The target was a PadR family transcriptional regulator from Micromonospora.

Target sequence: MDLSEQTFLILSALADQPRHGYAVVREVDQMTDGRIRLRAGTLYGALDRLVAQGLIAPDHDEVEKGRLRRFYKLTDAGADAIRAESQRMAGAVRLAEERLSKRAARNTPRLGTTG

Starting nanobody, numbered sequentially along the chain: QVQLVESGGGLVQAGGSLRLSCAASGATSKLKIVTWFRQAPGKEREFVAAVRAADGSTTYLPSVKGRFTISRDNAKNTVYLQMSSLKPEDTAVYYCGGNEYASAAGSDEVDYWGQGTQVTVSS

The predicted pose of the binder on its target:
């Protein structure tokens, strides 16, 4: 399963511990140094879809200051999905770095021209 | 669109019981979670109980757990709040809220609100 960047980051935000929705938004913001700031509607739609796909599951609910907080956890299927996506990304990064090294080599003076 | 209408409120003596109803109409398949809230005079609206459409699971405010029961009648598109062992501090306007995403349950994230029904518990 190919994951969008947004989906990959949401799943990653749940990889180390269960979290509620606002905590996921905060984790994704921190992971991307502010590049990705999930809007509430986008987040809730994504969480419900990920539950339906079996990649995350409800973990528990808490009631805090008169508010319901719903916590989600990563499932084994979710963990497998982000591992697979991480492996694909690593391969793509390695390929890009190899090609950039070849570009740098073409632009470098030939050996023996230093004097 | 979804419309929610609460009923069943009234005046009851402490220790008594009431059953509130939240009747849903319109595109009711959109409701993934239905939540009861309450608001006492001068206080913020607070969560009371919720029921999920997908699996029927429920969550309760700790102070009402064991006294209140939320339930759902799918045939009637109605969610009930059975309130027992009522106390004066349960006096409030009770609101039914509905969300299209189960993950969005909370008073500041409610998609559809009812108009409320008054519950008054006398000592």
């Amino acid at each position: 399963m190919d994951l969008s960047e947004q989906t990959f980051l949401i799943l990653s935000a749940l990889a180390d511990q269960p979290r509620h929705g606002y905590a996921v938004v905060r984790e994704v913001d921190q992971m991307t140094d502010g590049r990705i700031r999930l809007r509430a509607g986008t987040l809730y739609g994504a969480l419900d879809r990920l539950v339906a796909q079996g990649l995350i599951a409800p973990d528990h609910d808490e009631v805090e200051k008169g508010r319901l907080r719903r916590f989600y956890k990563l499932t084994d299927a979710g963990a497998d999905a982000i591992r697979a996506e991480s492996q694909r990304m690593a391969g793509a990064v390695r390929l890009a770095e190899e090609r950039l090294s070849k570009r740098a080599a073409r632009n470098t003076p030939r050996l023996g021209t230093t004097g | 669109q979804v419309q929610l209408v609460e009923s069943g409120g009234g005046l009851v003596q402490a220790g008594g019981s009431l059953r509130l109803s939240c009747a849903a109409s319109g595109a009711t398949s959109k409701l993934k979670i239905v939540t009861w809230f309450r608001q006492a005079p001068g206080k913020e609206r607070e969560f009371v109980a919720a029921v999920r459409a997908a699996d029927g699971s429920t969550t309760y405010l700790p102070s009402v757990k064991g006294r209140f029961t939320i339930s759902r009648d799918n045939a009637k598109n109605t969610v009930y709040l059975q309130m027992s062992s009522l106390k004066p501090e349960d006096t409030a306007v009770y609101y039914c809220g509905g969300n299209e995403y189960a993950s969005a349950a909370g008073s500041d994230e409610v998609d559809y609100w009812g108009q409320g029904t008054q519950v008054t518990v006398s000592s």

Every structure and outcome described here was computed, and none rests on a binding measurement.

The starting nanobody served as the reference. The first step put glycine in place of its Tyr101, which lay against the target's Tyr44, Gly45 and Asp48, and glutamate in place of Ala104, which touched target Tyr44. These CDR3 changes were expected to reduce affinity. Gly101 made no lasting contact, Glu104 formed a salt bridge with target Arg69, and the shifted binder lost Thr59's hydrogen bond to target Asp61. The new ion pair apparently did not repay these losses.

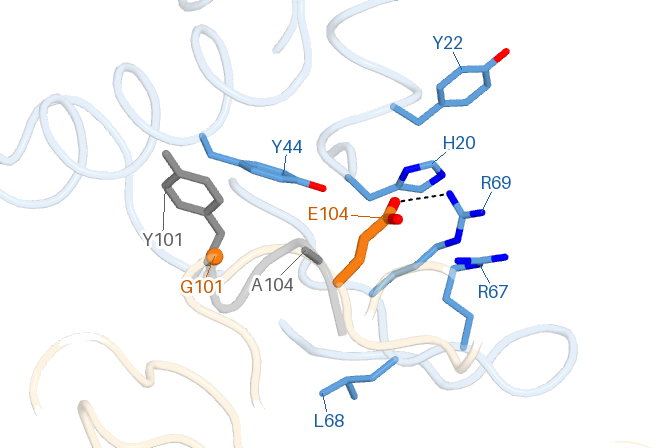
Glycine at 101 and glutamate at 104 near target Tyr44 and Arg69, with the old binder overlaid on the new pose (old side chains gray, new orange, target blue). These views use one predicted model apiece and draw its polar contacts as dashes; the discussion ignores those that don't recur across predictions.

Next came glutamate in place of CDR1's Ile33, which grazed target Leu68 and Arg70, and glutamine in place of CDR2's Arg52, which rested on target Arg70 and paired with Asp61. By the model, this variant was far less likely to bind. It could not be placed reliably, perhaps because a salt bridge was removed while an acid approached a leucine.

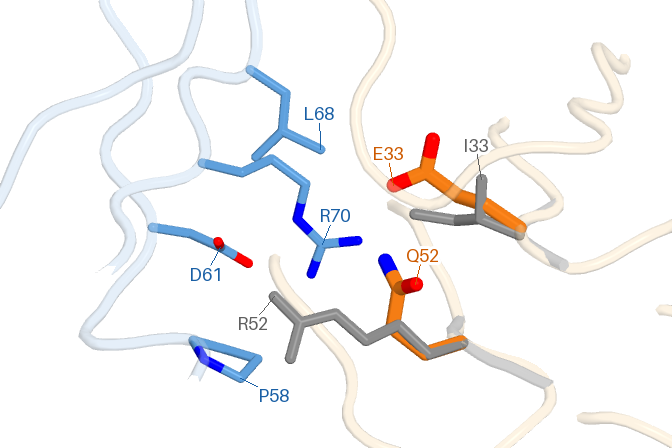
Glutamate at 33 and glutamine at 52, overlaid on the earlier pose near target Asp61, Leu68 and Arg70.

The binder's Ser103 nestled among target Tyr44, Leu47 and Tyr72, hydrogen bonding to Asp48 and the Tyr44 backbone, while its Glu109 hydrogen bonded to the same Tyr44. Aspartate in place of Ser103, with glutamine in place of Glu109, was expected to reduce affinity sharply. No dependable complex emerged. A carboxylate would plausibly be unwelcome in a partly nonpolar pocket beside target Asp48.

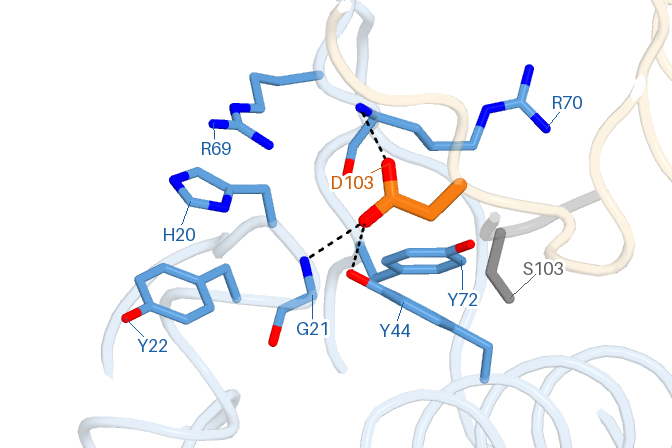
Aspartate at 103, with target Tyr44, Arg70 and Tyr72.

The fourth step put glycine in place of that pocket serine, leucine in place of Ala102, whose backbone bonded to target Asp48, and tyrosine in place of Ala105, which touched target Leu68. The model judged binding much less likely and found no convincing arrangement. Glycine may have emptied the pocket, or its larger neighbours may have crowded the loop.

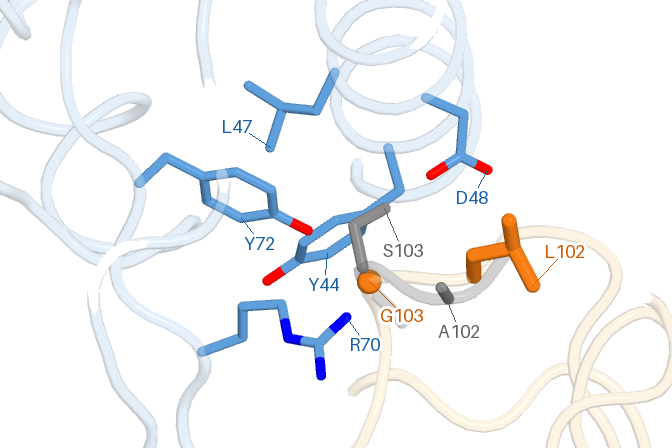
Leucine at 102 and glycine at 103, with target Tyr44, Leu47 and Asp48.

Phenylalanine in place of Tyr101 and asparagine in place of Ser103 altered the binder's contacts with the target helix bearing Tyr44 and Asp48. A reduction in affinity was expected. Phe101 kept target Tyr44 and Gly45 but lost Asp48, and Asn103 touched Tyr44 and Tyr72 without the serine's hydrogen bonds. The amide was probably too large to seat the loop properly.

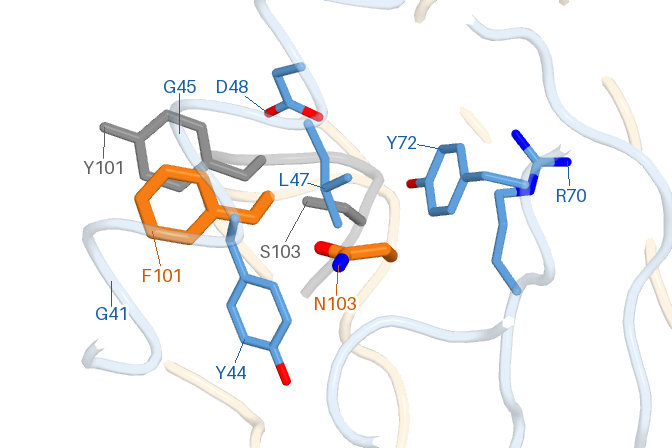
Phenylalanine at 101 and asparagine at 103, with target Tyr44, Asp48 and Tyr72.

The following step combined histidine in place of Tyr101, on the same helix, isoleucine in place of Ala105, beside target Leu68, and aspartate in place of Glu109, bonded to target Tyr44. The variant was less likely to bind, by the model. Yet His101 hydrogen bonded to target Asp48, Ile105 spread along target residues 68 to 70, and Asp109 kept its predecessor's bond. The contacts did not explain the decline.

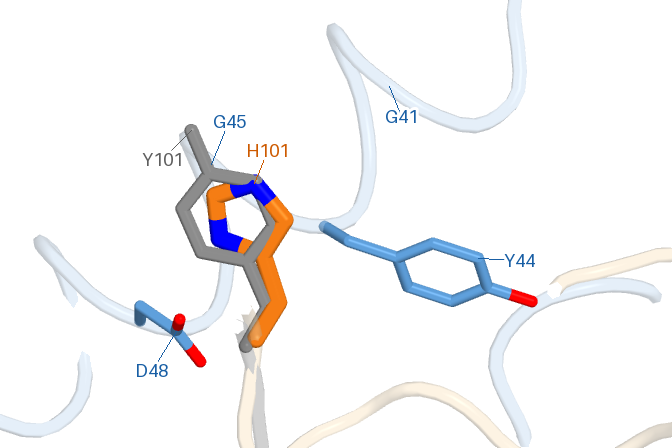
Histidine at 101, with target Tyr44, Gly45 and Asp48.

Glycine in place of Ala50, which brushed target Leu68, was tested with asparagine in place of Arg52, the partner of target Asp61, and leucine in place of Ala104, against target Tyr44. Expected affinity fell steeply, and the binder's position became uncertain. Asparagine lacked arginine's reach and charge, although leucine's bulk could also have mattered.

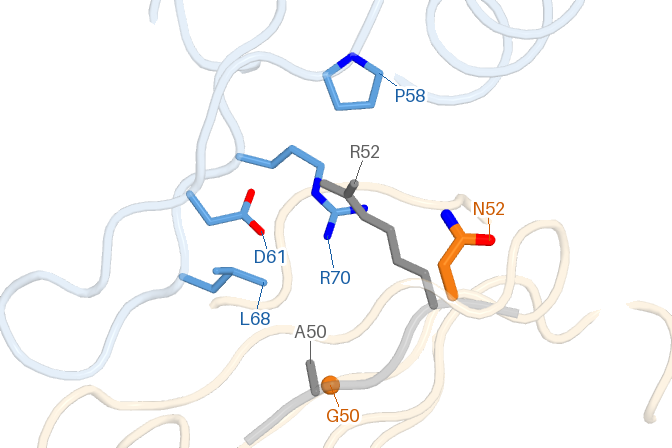
Glycine at 50 and asparagine at 52, with target Asp61, Leu68 and Arg70.

The eighth step introduced leucine in place of Ile33, at the margin of target Leu68 and Arg70, and arginine in place of Tyr101, over target Tyr44, Gly45 and Asp48. The model rated binding less likely. The new side chains only skimmed the target, and Arg101 formed no salt bridge with target Asp48. Ala102 lost its bond to that aspartate and Ser103 left target Leu47 and Tyr72, suggesting a loosened loop.

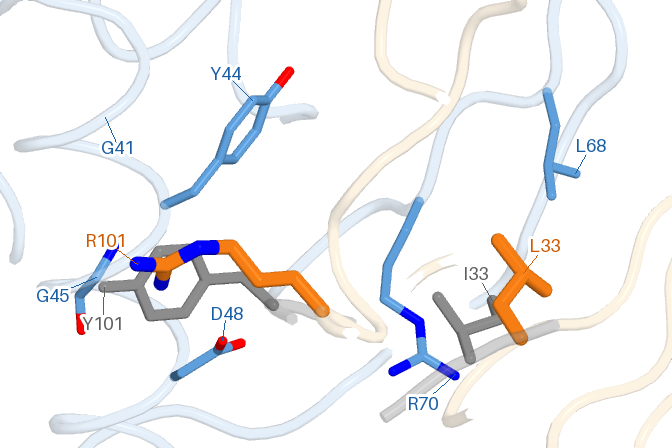
Leucine at 33 and arginine at 101, with target Tyr44, Asp48 and Leu68.

Arginine in place of the pocket residue Ser103 was then combined with tryptophan in place of Asp108, which had paired with target Arg67. This was expected to reduce affinity greatly, and no trustworthy pose was found. The pocket probably could not hold arginine, and tryptophan could not preserve the salt bridge.

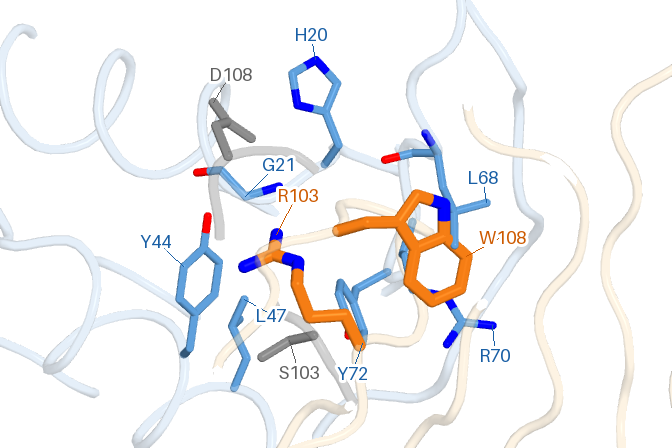
Arginine at 103 and tryptophan at 108, overlaid on the earlier pose near target Tyr44, Leu47 and Tyr72.

Three binder residues that touched or grazed target Leu68 changed next, with valine in place of Ile33, serine in place of Ala50 and proline in place of Ala105. Together they were expected to enhance affinity, and all entered the new reference. Val33 grazed target Arg70, Ser50 hydrogen bonded to it, and Pro105 lay against target Tyr44, although Ser103 lost its packing on that tyrosine and Glu109 its bond to it. The new hydrogen bond or a stiffer loop may have helped, but no change was tested alone.

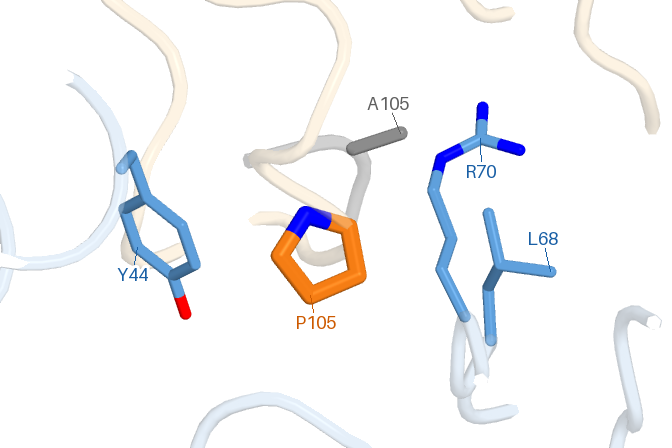
Proline at 105, with target Tyr44, Leu68 and Arg70.

This reference received aspartate in place of Arg52, which now leaned on target Arg70, lysine in place of Tyr101, on the target helix, and arginine in place of Ala102, whose backbone bonded to target Asp48 and Arg70. Binding was far less likely, by the model. Arg102 kept those bonds, but Lys101 lost target Asp48, Asp52 found no stable partner, and Ser50 released target Arg70. Complementary charges apparently could not replace the lost fit.

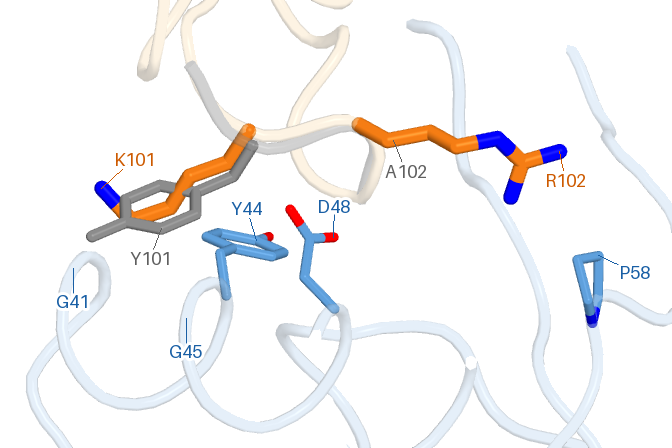
Lysine at 101 and arginine at 102, with target Tyr44, Gly45 and Asp48.

Isoleucine in place of Ala104 and glutamine in place of Pro105 altered neighbours that both rested on target Tyr44. The expected effect was reduced affinity. Ile104 stayed on the tyrosine, Gln105 moved to target Arg69 and Arg70, and Glu109 gained hydrogen bonds to target Tyr22 and Tyr44. Losing proline's rigidity may have outweighed these additions.

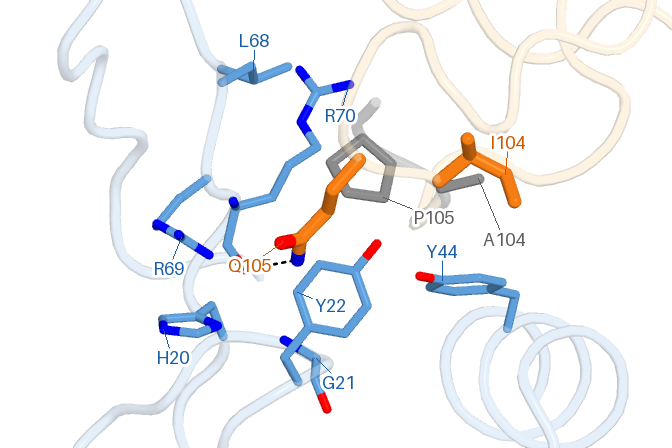
Isoleucine at 104 and glutamine at 105, with target Tyr44, Arg69 and Arg70.

The thirteenth step put glutamate in place of Val33, near target Arg70, threonine in place of Tyr101, on the target helix, and tyrosine in place of Ser103, against target Leu47 and Tyr72. By the model, the chance of binding dropped markedly. No arrangement was credible, plausibly because an aromatic ring overfilled the pocket.

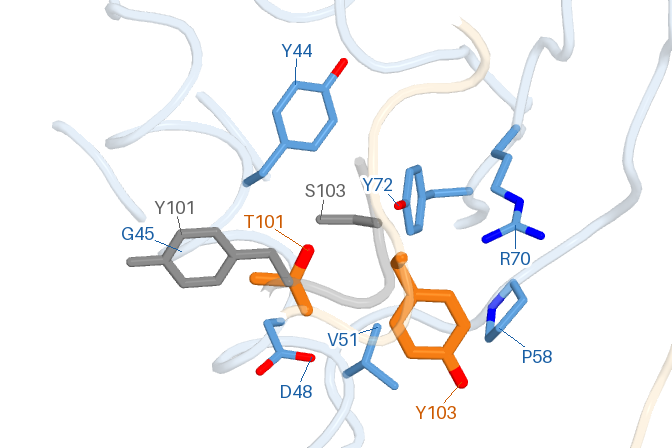
Threonine at 101 and tyrosine at 103, with target Tyr44, Asp48 and Tyr72.

Serine in place of Arg52, beside target Arg70, accompanied valine in place of Tyr101 and lysine in place of Ala102, both contacting target Asp48. A large reduction in affinity was expected. With no reliable complex the cause remained unclear, though every variant lacking Arg52 had fared similarly.

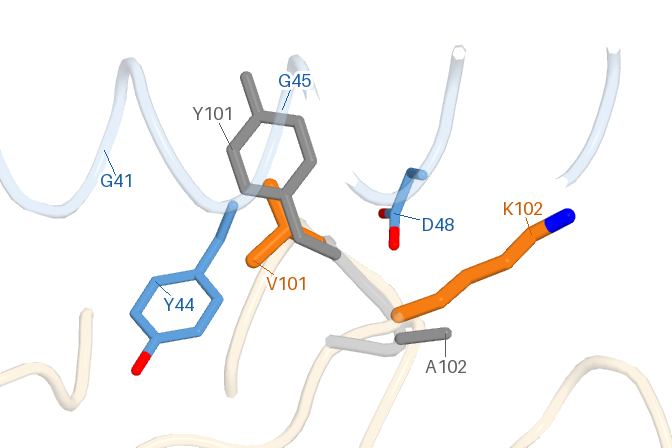
Valine at 101 and lysine at 102, with target Tyr44, Gly45 and Asp48.

Then came serine in place of Val33, which grazed target Arg70, and asparagine in place of Tyr101, which covered target Tyr44, Gly45 and Asp48. This variant was more likely to bind, by the model, and became the reference. Ser33 remained peripheral, while Asn101 kept target Tyr44 and Asp48 but left Gly45. An aromatic ring was thus dispensable here, although the contacts did not reveal the source of the gain.

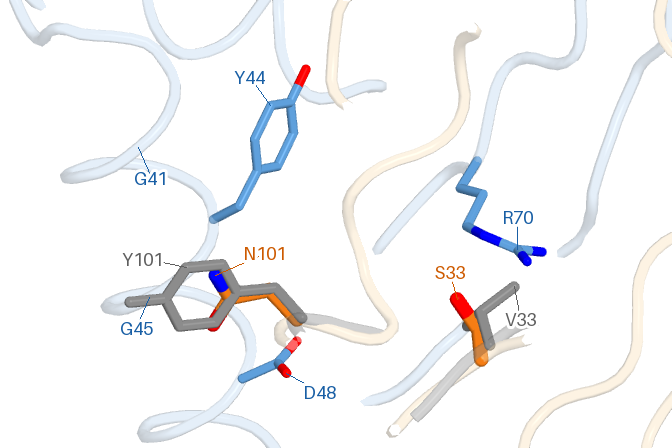
Serine at 33 and asparagine at 101, with target Tyr44, Asp48 and Arg70.

Proline in place of Ala102, whose backbone bonded to target Asp48 and Arg70, was paired with isoleucine in place of Ala104, against target Tyr44. These changes were expected to reduce affinity substantially, and the model settled on no clear pose. Proline has no backbone NH to offer an aspartate, which may explain why this loss exceeded that of the earlier Ile104 variant.

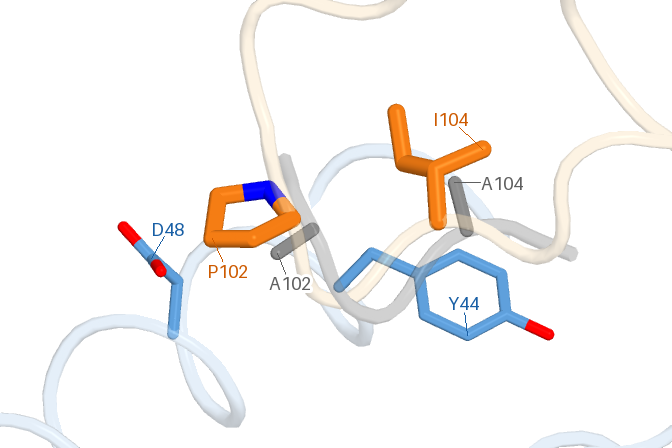
Proline at 102 and isoleucine at 104, with target Tyr44 and Asp48.

Another step put tyrosine in place of Arg52, again paired with target Asp61, asparagine in place of Ser103, bonded to target Asp48, and asparagine in place of Glu109, against target Tyr44. The model made binding much less likely. Tyr52 hydrogen bonded to target Asp61 and Asn103 to target Tyr72, but Asn109 scarcely reached the target and framework Glu44 lost its salt bridge with target Arg67. Asn101 and Asn103 both missed target Asp48, suggesting a poorly anchored loop.

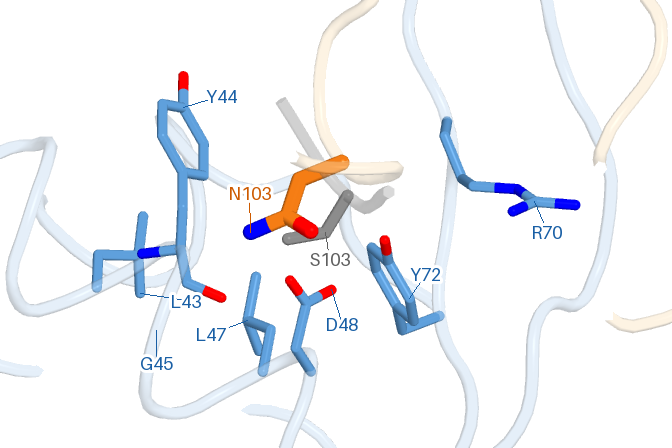
Asparagine at 103, with target Tyr44, Leu47, Asp48 and Tyr72.

Phenylalanine in place of Asn99, which had no lasting target contact, came with alanine in place of Ser103, the hydrogen-bonding occupant of the pocket. The pair was expected to enhance affinity and was retained. Phe99 also stayed off the target, while Ala103 fitted against target Tyr44, Leu47 and Tyr72 and kept the backbone bond to Asp48. The hydroxyl was therefore dispensable. A methyl group may have suited the pocket better, though Phe99 could have acted indirectly.

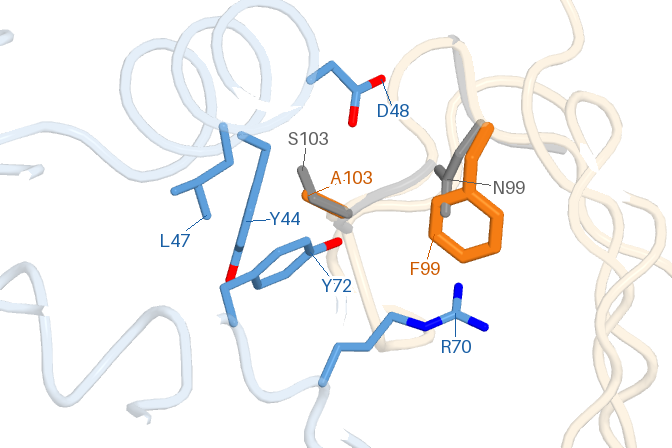
Phenylalanine at 99 and alanine at 103, with target Tyr44, Leu47, Asp48 and Tyr72.

This design was the best overall, with a confidently modelled interface, and was expected to enhance affinity greatly over the start. It carried Ser33, Ser50, Phe99, Asn101, Ala103 and Pro105.

Final sequence: QVQLVESGGGLVQAGGSLRLSCAASGATSKLKSVTWFRQAPGKEREFVASVRAADGSTTYLPSVKGRFTISRDNAKNTVYLQMSSLKPEDTAVYYCGGFENAAAPGSDEVDYWGQGTQVTVSS

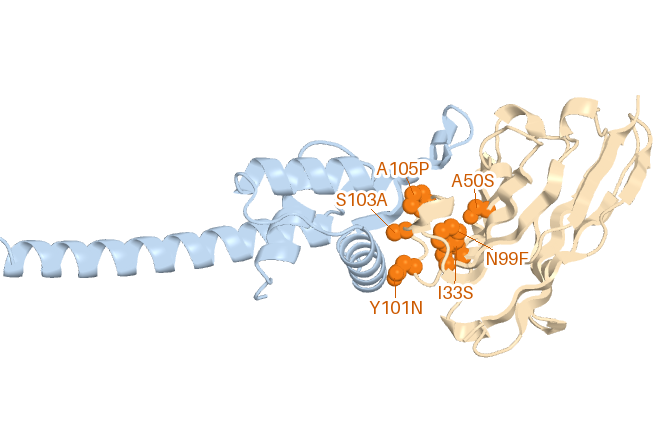
The final complex, with the target pale blue, the binder pale orange and side chains differing from the start as orange spheres.

The predictions favored a compact CDR3 against the target helix. Binder position 103 suited alanine or serine among target Tyr44, Leu47 and Tyr72, with the backbones of binder residues 102 and 103 bonding to target Asp48. Around these, the preferred binder residues were asparagine at 101, alanine at 102 and 104, and proline at 105, with Glu109 against target Tyr44. Along the target's strands and adjoining loop, the binder's Arg52 and Thr59 engaged Asp61, its framework Phe47 and Pro62 provided nonpolar contact with Val63, and its Glu44 paired with Arg67.

The predictions disfavored replacing Arg52, enlarging positions 102 to 104, putting glycine at 103, and adding positive charge at 101 to 103 merely because target Asp48 lay nearby. Since changes always came in groups, these preferences remained inferences, but a close fit of small side chains generally fared better than added bulk or extra contacts.